# Changes to a minibinder against a Prosthecobacter thioredoxin-related protein

The target was a thioredoxin-related protein from Prosthecobacter, possibly a single domain of it.

Target sequence: MWKITLALSLLAAPLFACRLPFEPTLEAAMVKATARDQPILLLFTGSDWSLRSVTLDKELLENQTIEKILETSFILMMVDFPQRVKLASEQQRANTALAEKFQVSHFPTLISLRSDGSEIGRLEFHAATVESMAKILHDWLSRAGKTEKRN

Starting binder sequence: MSERVRREFTRERRRFARELRRNGDVSLRTFRRFQRAQRRVLRAMGSDDADRSEVLDAVLAEAQQ

Backbone model:
């Protein structure tokens, strides 16, 4: 039996992005996005192994300014790929299919969609300040408000 | 447990740890390969979800080397 010394420090961590309201499926997100006239934000994460995903959570998603923008202005969906727990098979297949559809190969990646599923913008996250993240989110909200392109 | 299953797991674990060390993330392709190899090893050993957490802890420790 080998030692348990470091395991205690990891057990105290709070759940990833636990204060934000995530929809269970893209289909549910699209219905709610249509009803509220709000864009969708997909959050592709490796919540328990991706250091950049943990950085995004701790430094940005837990920030009160960013949390407020996300909660009030976007319909959120987490597309997570955890290692410590096994997702339900249907959820894992759906998440894999979404990552393939949107060609996501790195974590975390943020993708904003219109209510019809068309892409507004994306960010392969490495690092950001609260200010720069807020600017990106506001830019995506501005794009979501624009009507169809003119010929 | 067969030698092939053990060798595949060792290879994919090292790749996963290397990408984590270099980039702080792992590509979806490397993630899927590692999950497949881990599933085969855990099945061969009759292991459960608690062992998945121990495997990840070892990979994270290796990535910090």
């Amino acid at each position: 039996m080998w030692k348990i010394t470091l395991a205690l420090s990891l057990l105290a961590a709070p759940l990833f992005a636990c204060r934000l309201p995530f929809e269970p499926t893209l289909e549910a997100a699209m219905v709610k996005a249509t009803a509220r006239d709000q864009p969708i934000l997909l959050l592709f994460t490796g919540s328990d192994w991706s250091l950049r995903s943990v950085t995004l959570d701790k430094e940005l998603l837990e920030n009160q300014t960013i949390e407020k923008i996300l909660e009030t202005s976007f319909i959120l969906m987490m597309v997570d790929f955890p290692q410590r727990v096994k997702l339900a098979s249907e959820q894992q297949r759906a998440n894999t299919a979404l990552a393939e559809k949107f060609q996501v190969s790195h974590f975390p990646t943020l993708i904003s969609l219109r209510s019809d599923g068309s892409e507004i913008g994306r960010l392969e996250f490495h690092a950001a300040t609260v200010e720069s993240m807020a600017k990106i989110l506001h830019d995506w909200l501005s794009r979501a408000g624009k009507t169809e392109k003119r010929n | 447990m067969s030698e092939r299953v053990r060798r595949e797991f060792t290879r994919e674990r090292r790749r996963f740890a290397r990408e984590l060390r270099r980039n702080g993330d792992v590509s979806l392709r490397t993630f899927r390969r590692f999950q497949r190899a881990q599933r085969r090893v855990l099945r061969a050993m009759g292991s459960d979800d608690a062992d998945r957490s121990e495997v990840l802890d070892a990979v994270l420790a290796e990535a910090q080397q």

Every structure and every effect on binding described here was predicted by computer, and none was measured.

## The binder's second and third helices

The first mutant carried F31H, in the binder's helix 2. The starting design could not be placed reliably on the target, so F31 had no assignable partners. The mutant underperformed in silico. Its placement was also uncertain, leaving no contacts to explain why.

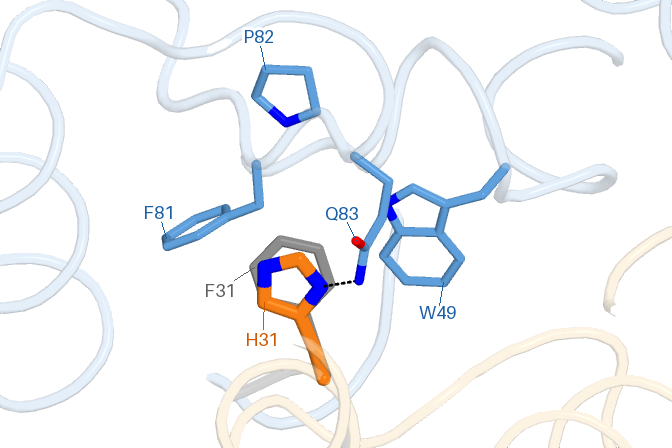
F31H near target W49, F81 and Q83, with the old side chain in gray, the new one in orange and target residues in blue. Each close-up shows one of several predicted models, with close polar atoms joined by dashes; the text counts only contacts that most of the models share.

L56I altered a helix 3 leucine whose partners were likewise unknown. This change was predicted to be deleterious. Isoleucine branches closer to the backbone and suits helices somewhat less, but without a dependable model the cause remained open.

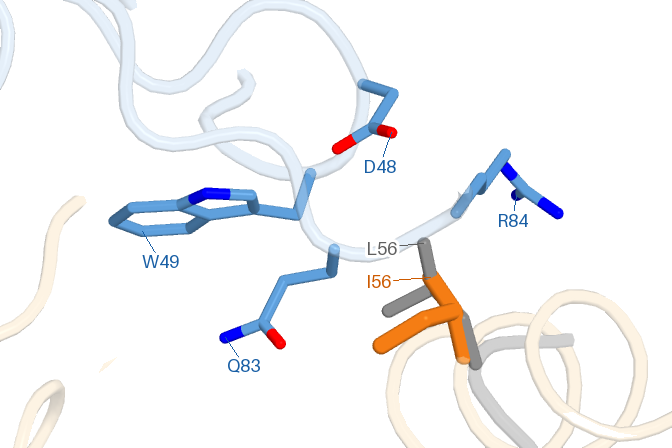
L56I with target D48, W49, Q83 and R84.

L28F, in helix 2, replaced another leucine with no established contacts. It was predicted to stabilize the complex, and the mutant became the best design so far. The binder now had a well-defined position, with F28 resting against target F81, A99, S105 and F107 and forming a main-chain hydrogen bond with S105. The broad ring probably filled this partly aromatic patch better than leucine could.

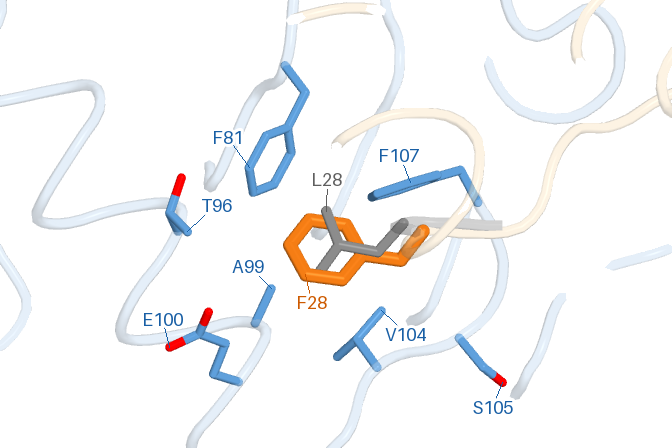
L28F among target F81, A99, S105 and F107.

## Around target W49 and R84

On the L28F background, L20Y changed a helix 1 leucine that just grazed target W49. The mutant underperformed the best design so far in silico, and its binding mode was unresolved. A longer side chain with a polar tip may have fitted poorly beside the tryptophan.

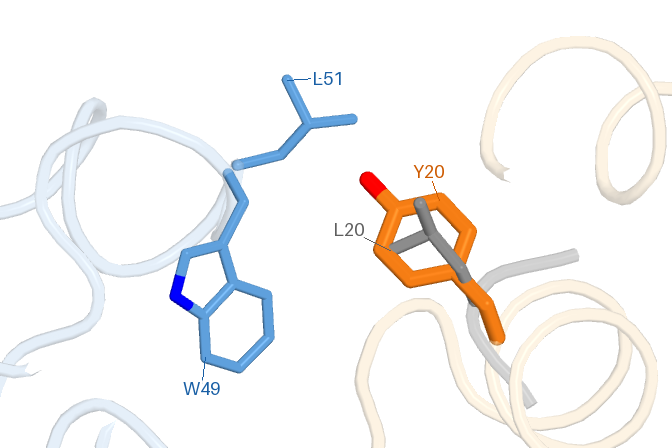
L20Y beside target W49 and L51.

L56H revisited a leucine that now nestled among target D48, W49, Q83 and R84. The change was predicted to destabilize the complex, and no trustworthy arrangement emerged. Since isoleucine had also fallen short, albeit in the starting design, leucine's shape may have mattered as well as its nonpolar character.

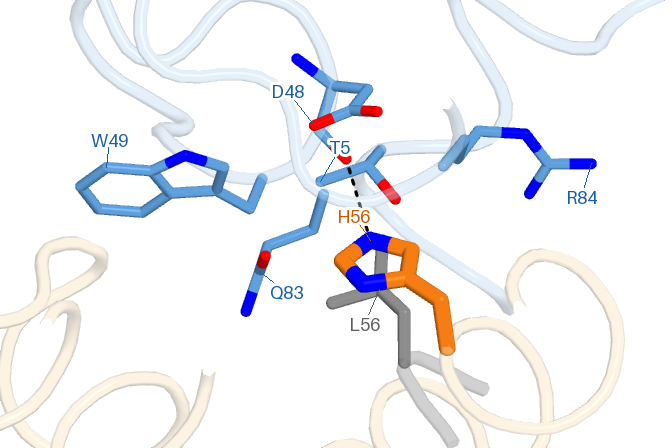
L56H amid target D48, W49, Q83 and R84.

F31H was then made in the L28F design, where F31 lay against target W49 and F81. The change was predicted to be strongly deleterious, and the binder lost its defined position. Histidine is smaller and more polar than phenylalanine, so it probably made a poor partner for these aromatic rings. That would fit its result in both backgrounds.

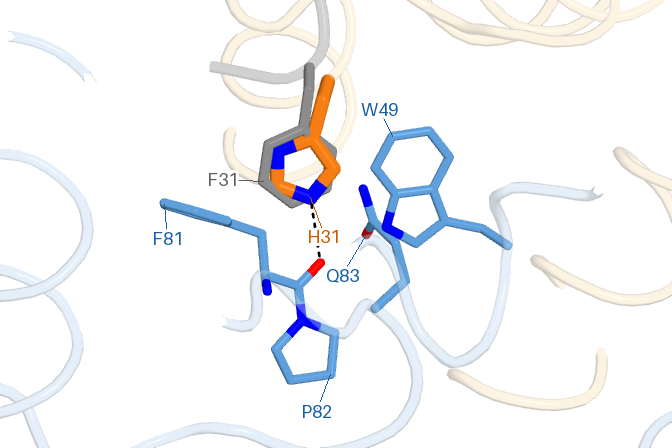
F31H in the L28F design, with target W49, F81, P82 and Q83.

In helix 3, S53P replaced a serine that only brushed target R84. This mutant underperformed by a wide margin in silico and could not be positioned with confidence. Proline lacks the backbone NH needed for helical hydrogen bonding, so it may have distorted the helix that presented L56.

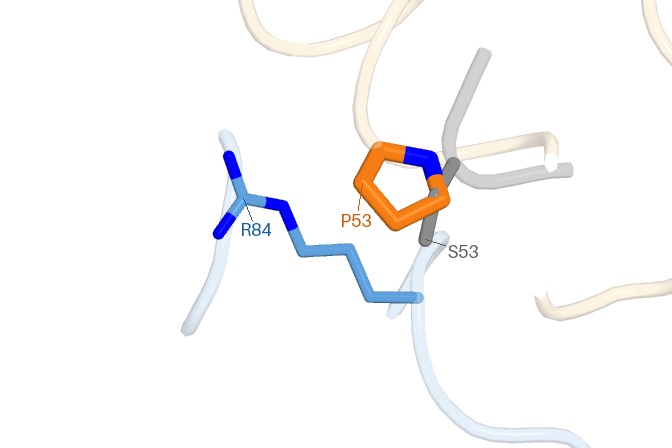
S53P next to target R84.

## Helix 2 and the surface near target E100

R32E reversed the charge of a binder arginine that formed a salt bridge with target E100. The prediction was that this destabilized the complex. The model gave no reliable contacts, but a glutamate would be expected to forfeit the bridge and perhaps repel E100.

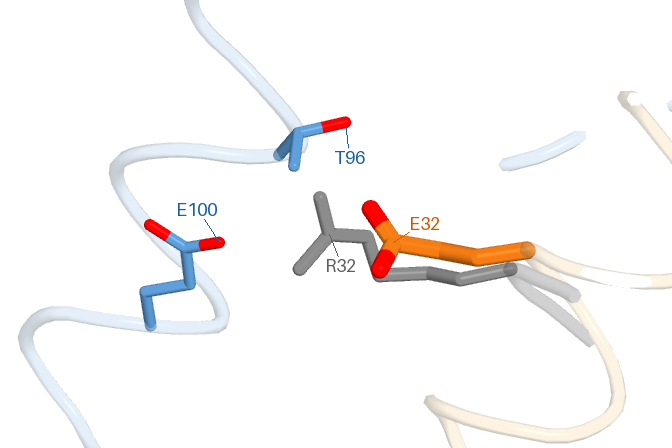
R32E facing target T96 and E100.

R32S exchanged the same E100-pairing arginine for a small, uncharged residue. It too underperformed in silico, with an uncertain placement. Serine brings no repelling charge, so the simplest explanation for both mutants was the loss of the arginine's attraction to E100.

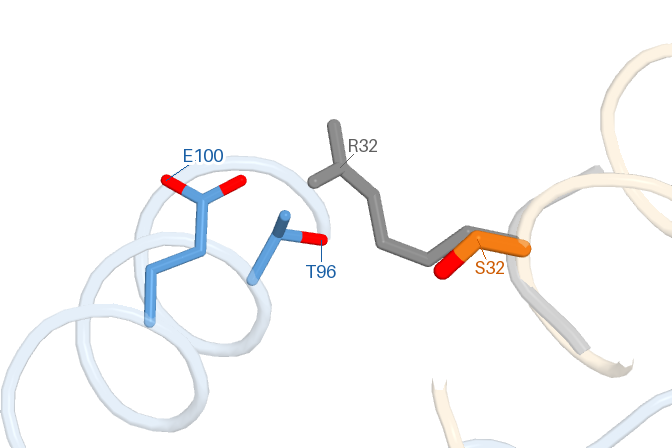
R32S with target T96 and E100.

F28P replaced the binder phenylalanine that sat against target F81, A99, S105 and F107 and bonded to the S105 backbone. A large destabilization of the complex was predicted, and the binding mode became unclear. Proline offers no aromatic surface and cannot donate a backbone hydrogen bond. Either loss could have contributed.

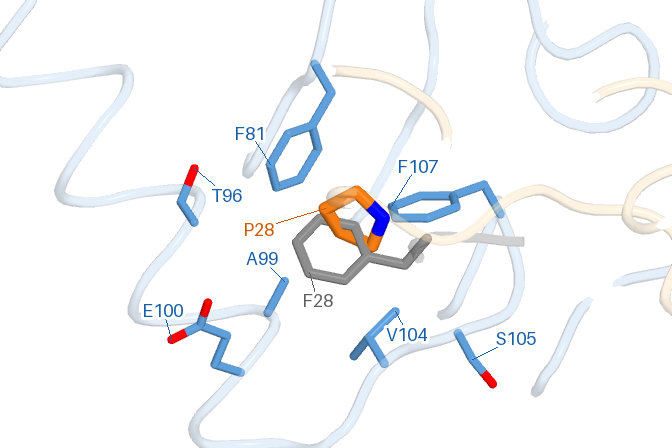
F28P among target F81, A99, S105 and F107.

## Loop position 25 and helix 3 position 60

D25A shortened a residue in the loop between the binder's first two helices. The aspartate had leaned on target R52 and F107 and hydrogen-bonded to the F107 backbone. The change was predicted to be highly deleterious, and no dependable complex resulted. Alanine's methyl group cannot hydrogen-bond, which probably cost the loop an anchor.

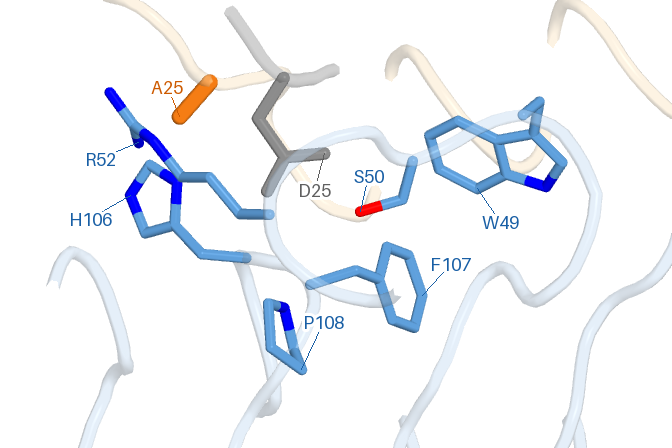
D25A laid onto the earlier design's pose, near target S50, R52 and F107.

L60Q altered a helix 3 leucine that made only glancing contact with target R84. In silico, the mutant fell far short of the best design so far, and its position was poorly defined. So light a contact did not explain so large an effect, though leucine may have supported the binder's own fold.

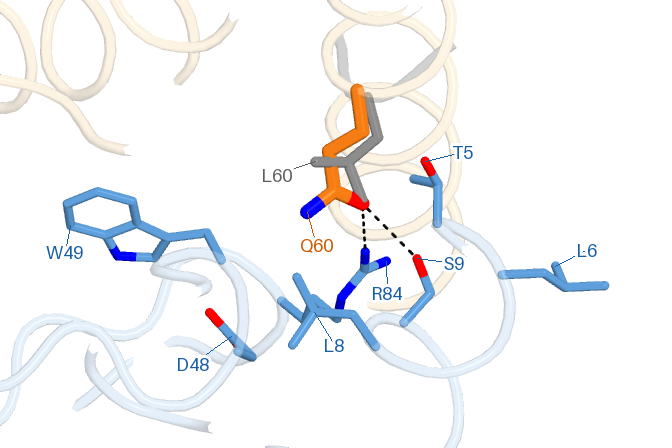
L60Q near target W49 and R84.

D25F put an aromatic ring in place of the aspartate that touched target R52 and bonded to the F107 backbone. It was predicted to destabilize the complex severely, again leaving the placement in doubt. With both a small and a large nonpolar residue disfavored, the missing polar group was the likely common cause.

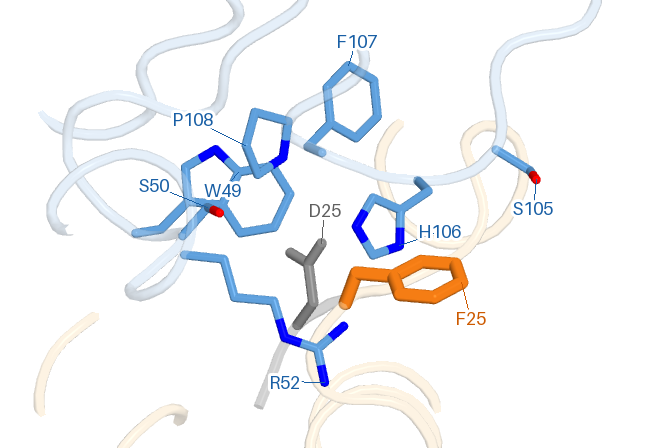
D25F with target S50, R52 and F107.

D25T substituted threonine for that same aspartate beside target R52 and F107. The mutant outperformed the L28F design by a wide margin in silico and became the best design so far. T25 stayed against target R52, kept the hydrogen bond to the F107 backbone and added one to target S50. Next door, binder G24 gained a main-chain hydrogen bond with target L51. The site apparently favored a compact hydrogen-bonding group and did not need a negative charge. A hydroxyl can both donate and accept, which may have given it the advantage over aspartate.

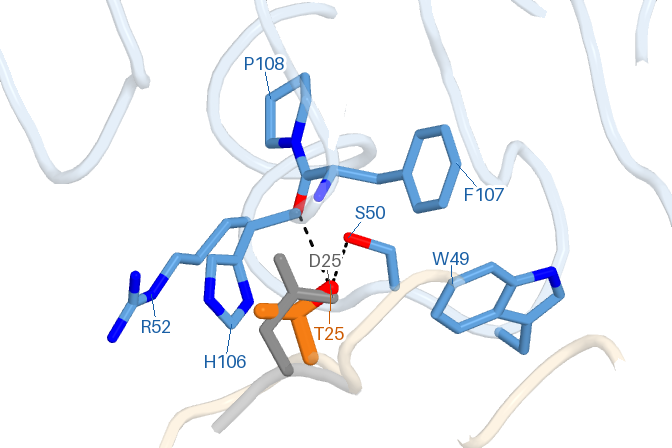
D25T beside target S50, R52 and F107.

## Helix 2 beside target Q83

With L28F + D25T carried forward, Q38K changed a binder glutamine that lightly touched target Q83. It was predicted to be strongly deleterious. K38 did form hydrogen bonds to Q83, including to its backbone, but binder S53 lost its backbone bond to target R84, and binder L56 no longer rested on target W49. The lysine may have won its local contacts by displacing helix 3, a reminder to inspect the whole interface after any change.

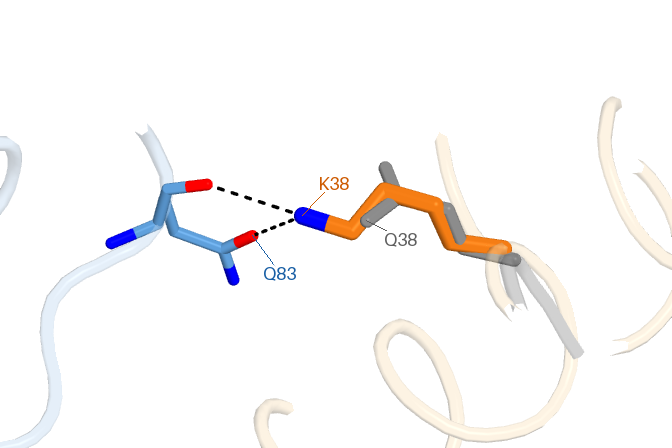
Q38K next to target Q83.

F34T replaced a helix 2 phenylalanine that lay against target Q83. This mutant underperformed badly in silico and had no reliable placement. Threonine probably covered too little of Q83, and its branched side chain may also have weakened the helix.

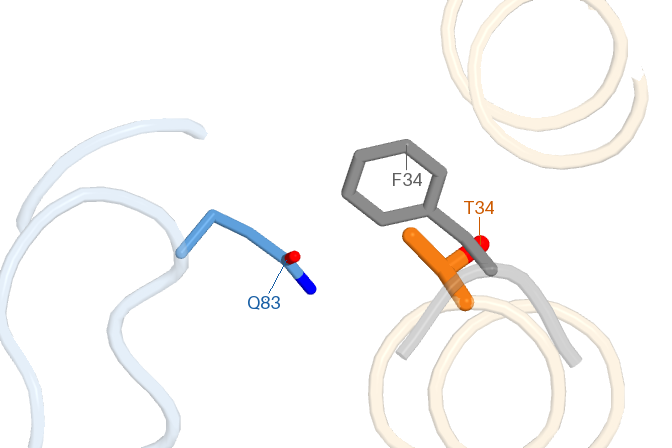
F34T beside target Q83.

## Loop position 26 and target W49

V26A trimmed a binder loop valine that was in contact with target W49. The change was predicted to stabilize the complex greatly, making this the best design so far. A26 still touched W49, while binder L20 now pressed against the same tryptophan and the backbone of binder R52 gained a hydrogen bond to target Q83. Removing bulk plausibly let the neighboring helices settle closer to the target.

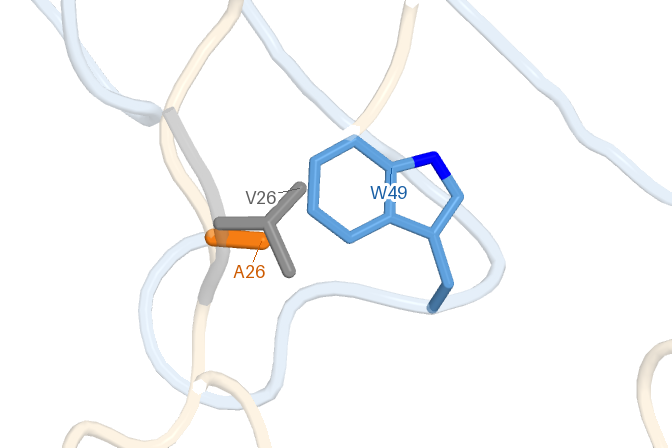
V26A against target W49.

## The resulting complex

The best design overall combined L28F + D25T + V26A. It far outperformed the starting design in silico, and its interface was modelled with confidence.

Final binder sequence: MSERVRREFTRERRRFARELRRNGTASFRTFRRFQRAQRRVLRAMGSDDADRSEVLDAVLAEAQQ

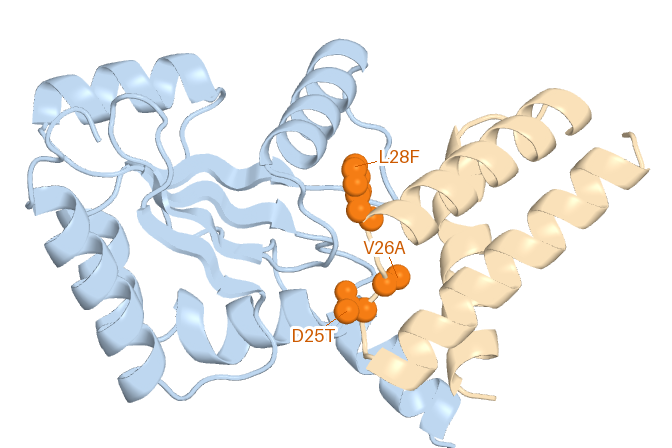
The whole final complex, with the target in pale blue, the binder in pale orange and the side chains that differ from the start as orange spheres.

## What the target wants from a binder

The predictions favored a nonpolar collar around target W49, supplied by binder F16, L20, A26, F31 and L56. Fit appeared to count for more than size: alanine was preferred to valine at 26, while leucine suited 20 and 56, and phenylalanine suited 31. Another phenylalanine was favored at binder position 28, against the patch formed by target F81, T96, A99, S105 and F107.

Among polar contacts, the predictions favored threonine at binder position 25, bonding to target S50 and the F107 backbone, and arginine at 32, pairing with target E100. Target Q83 was met by binder F34, Q35, Q38 and R52, and target R84 by the backbone of binder S53 and a salt bridge from binder D57. Of these, Q35, R52 and D57 were never varied, so their importance was untested, as was that of F16.

The predictions disfavored proline at binder positions 28 and 53, nonpolar residues at 25, loss of the positive charge at 32, and more polar replacements at 20, 31, 34, 56 and 60. They also argued against lysine at 38, where new hydrogen bonds came with the loss of contacts elsewhere.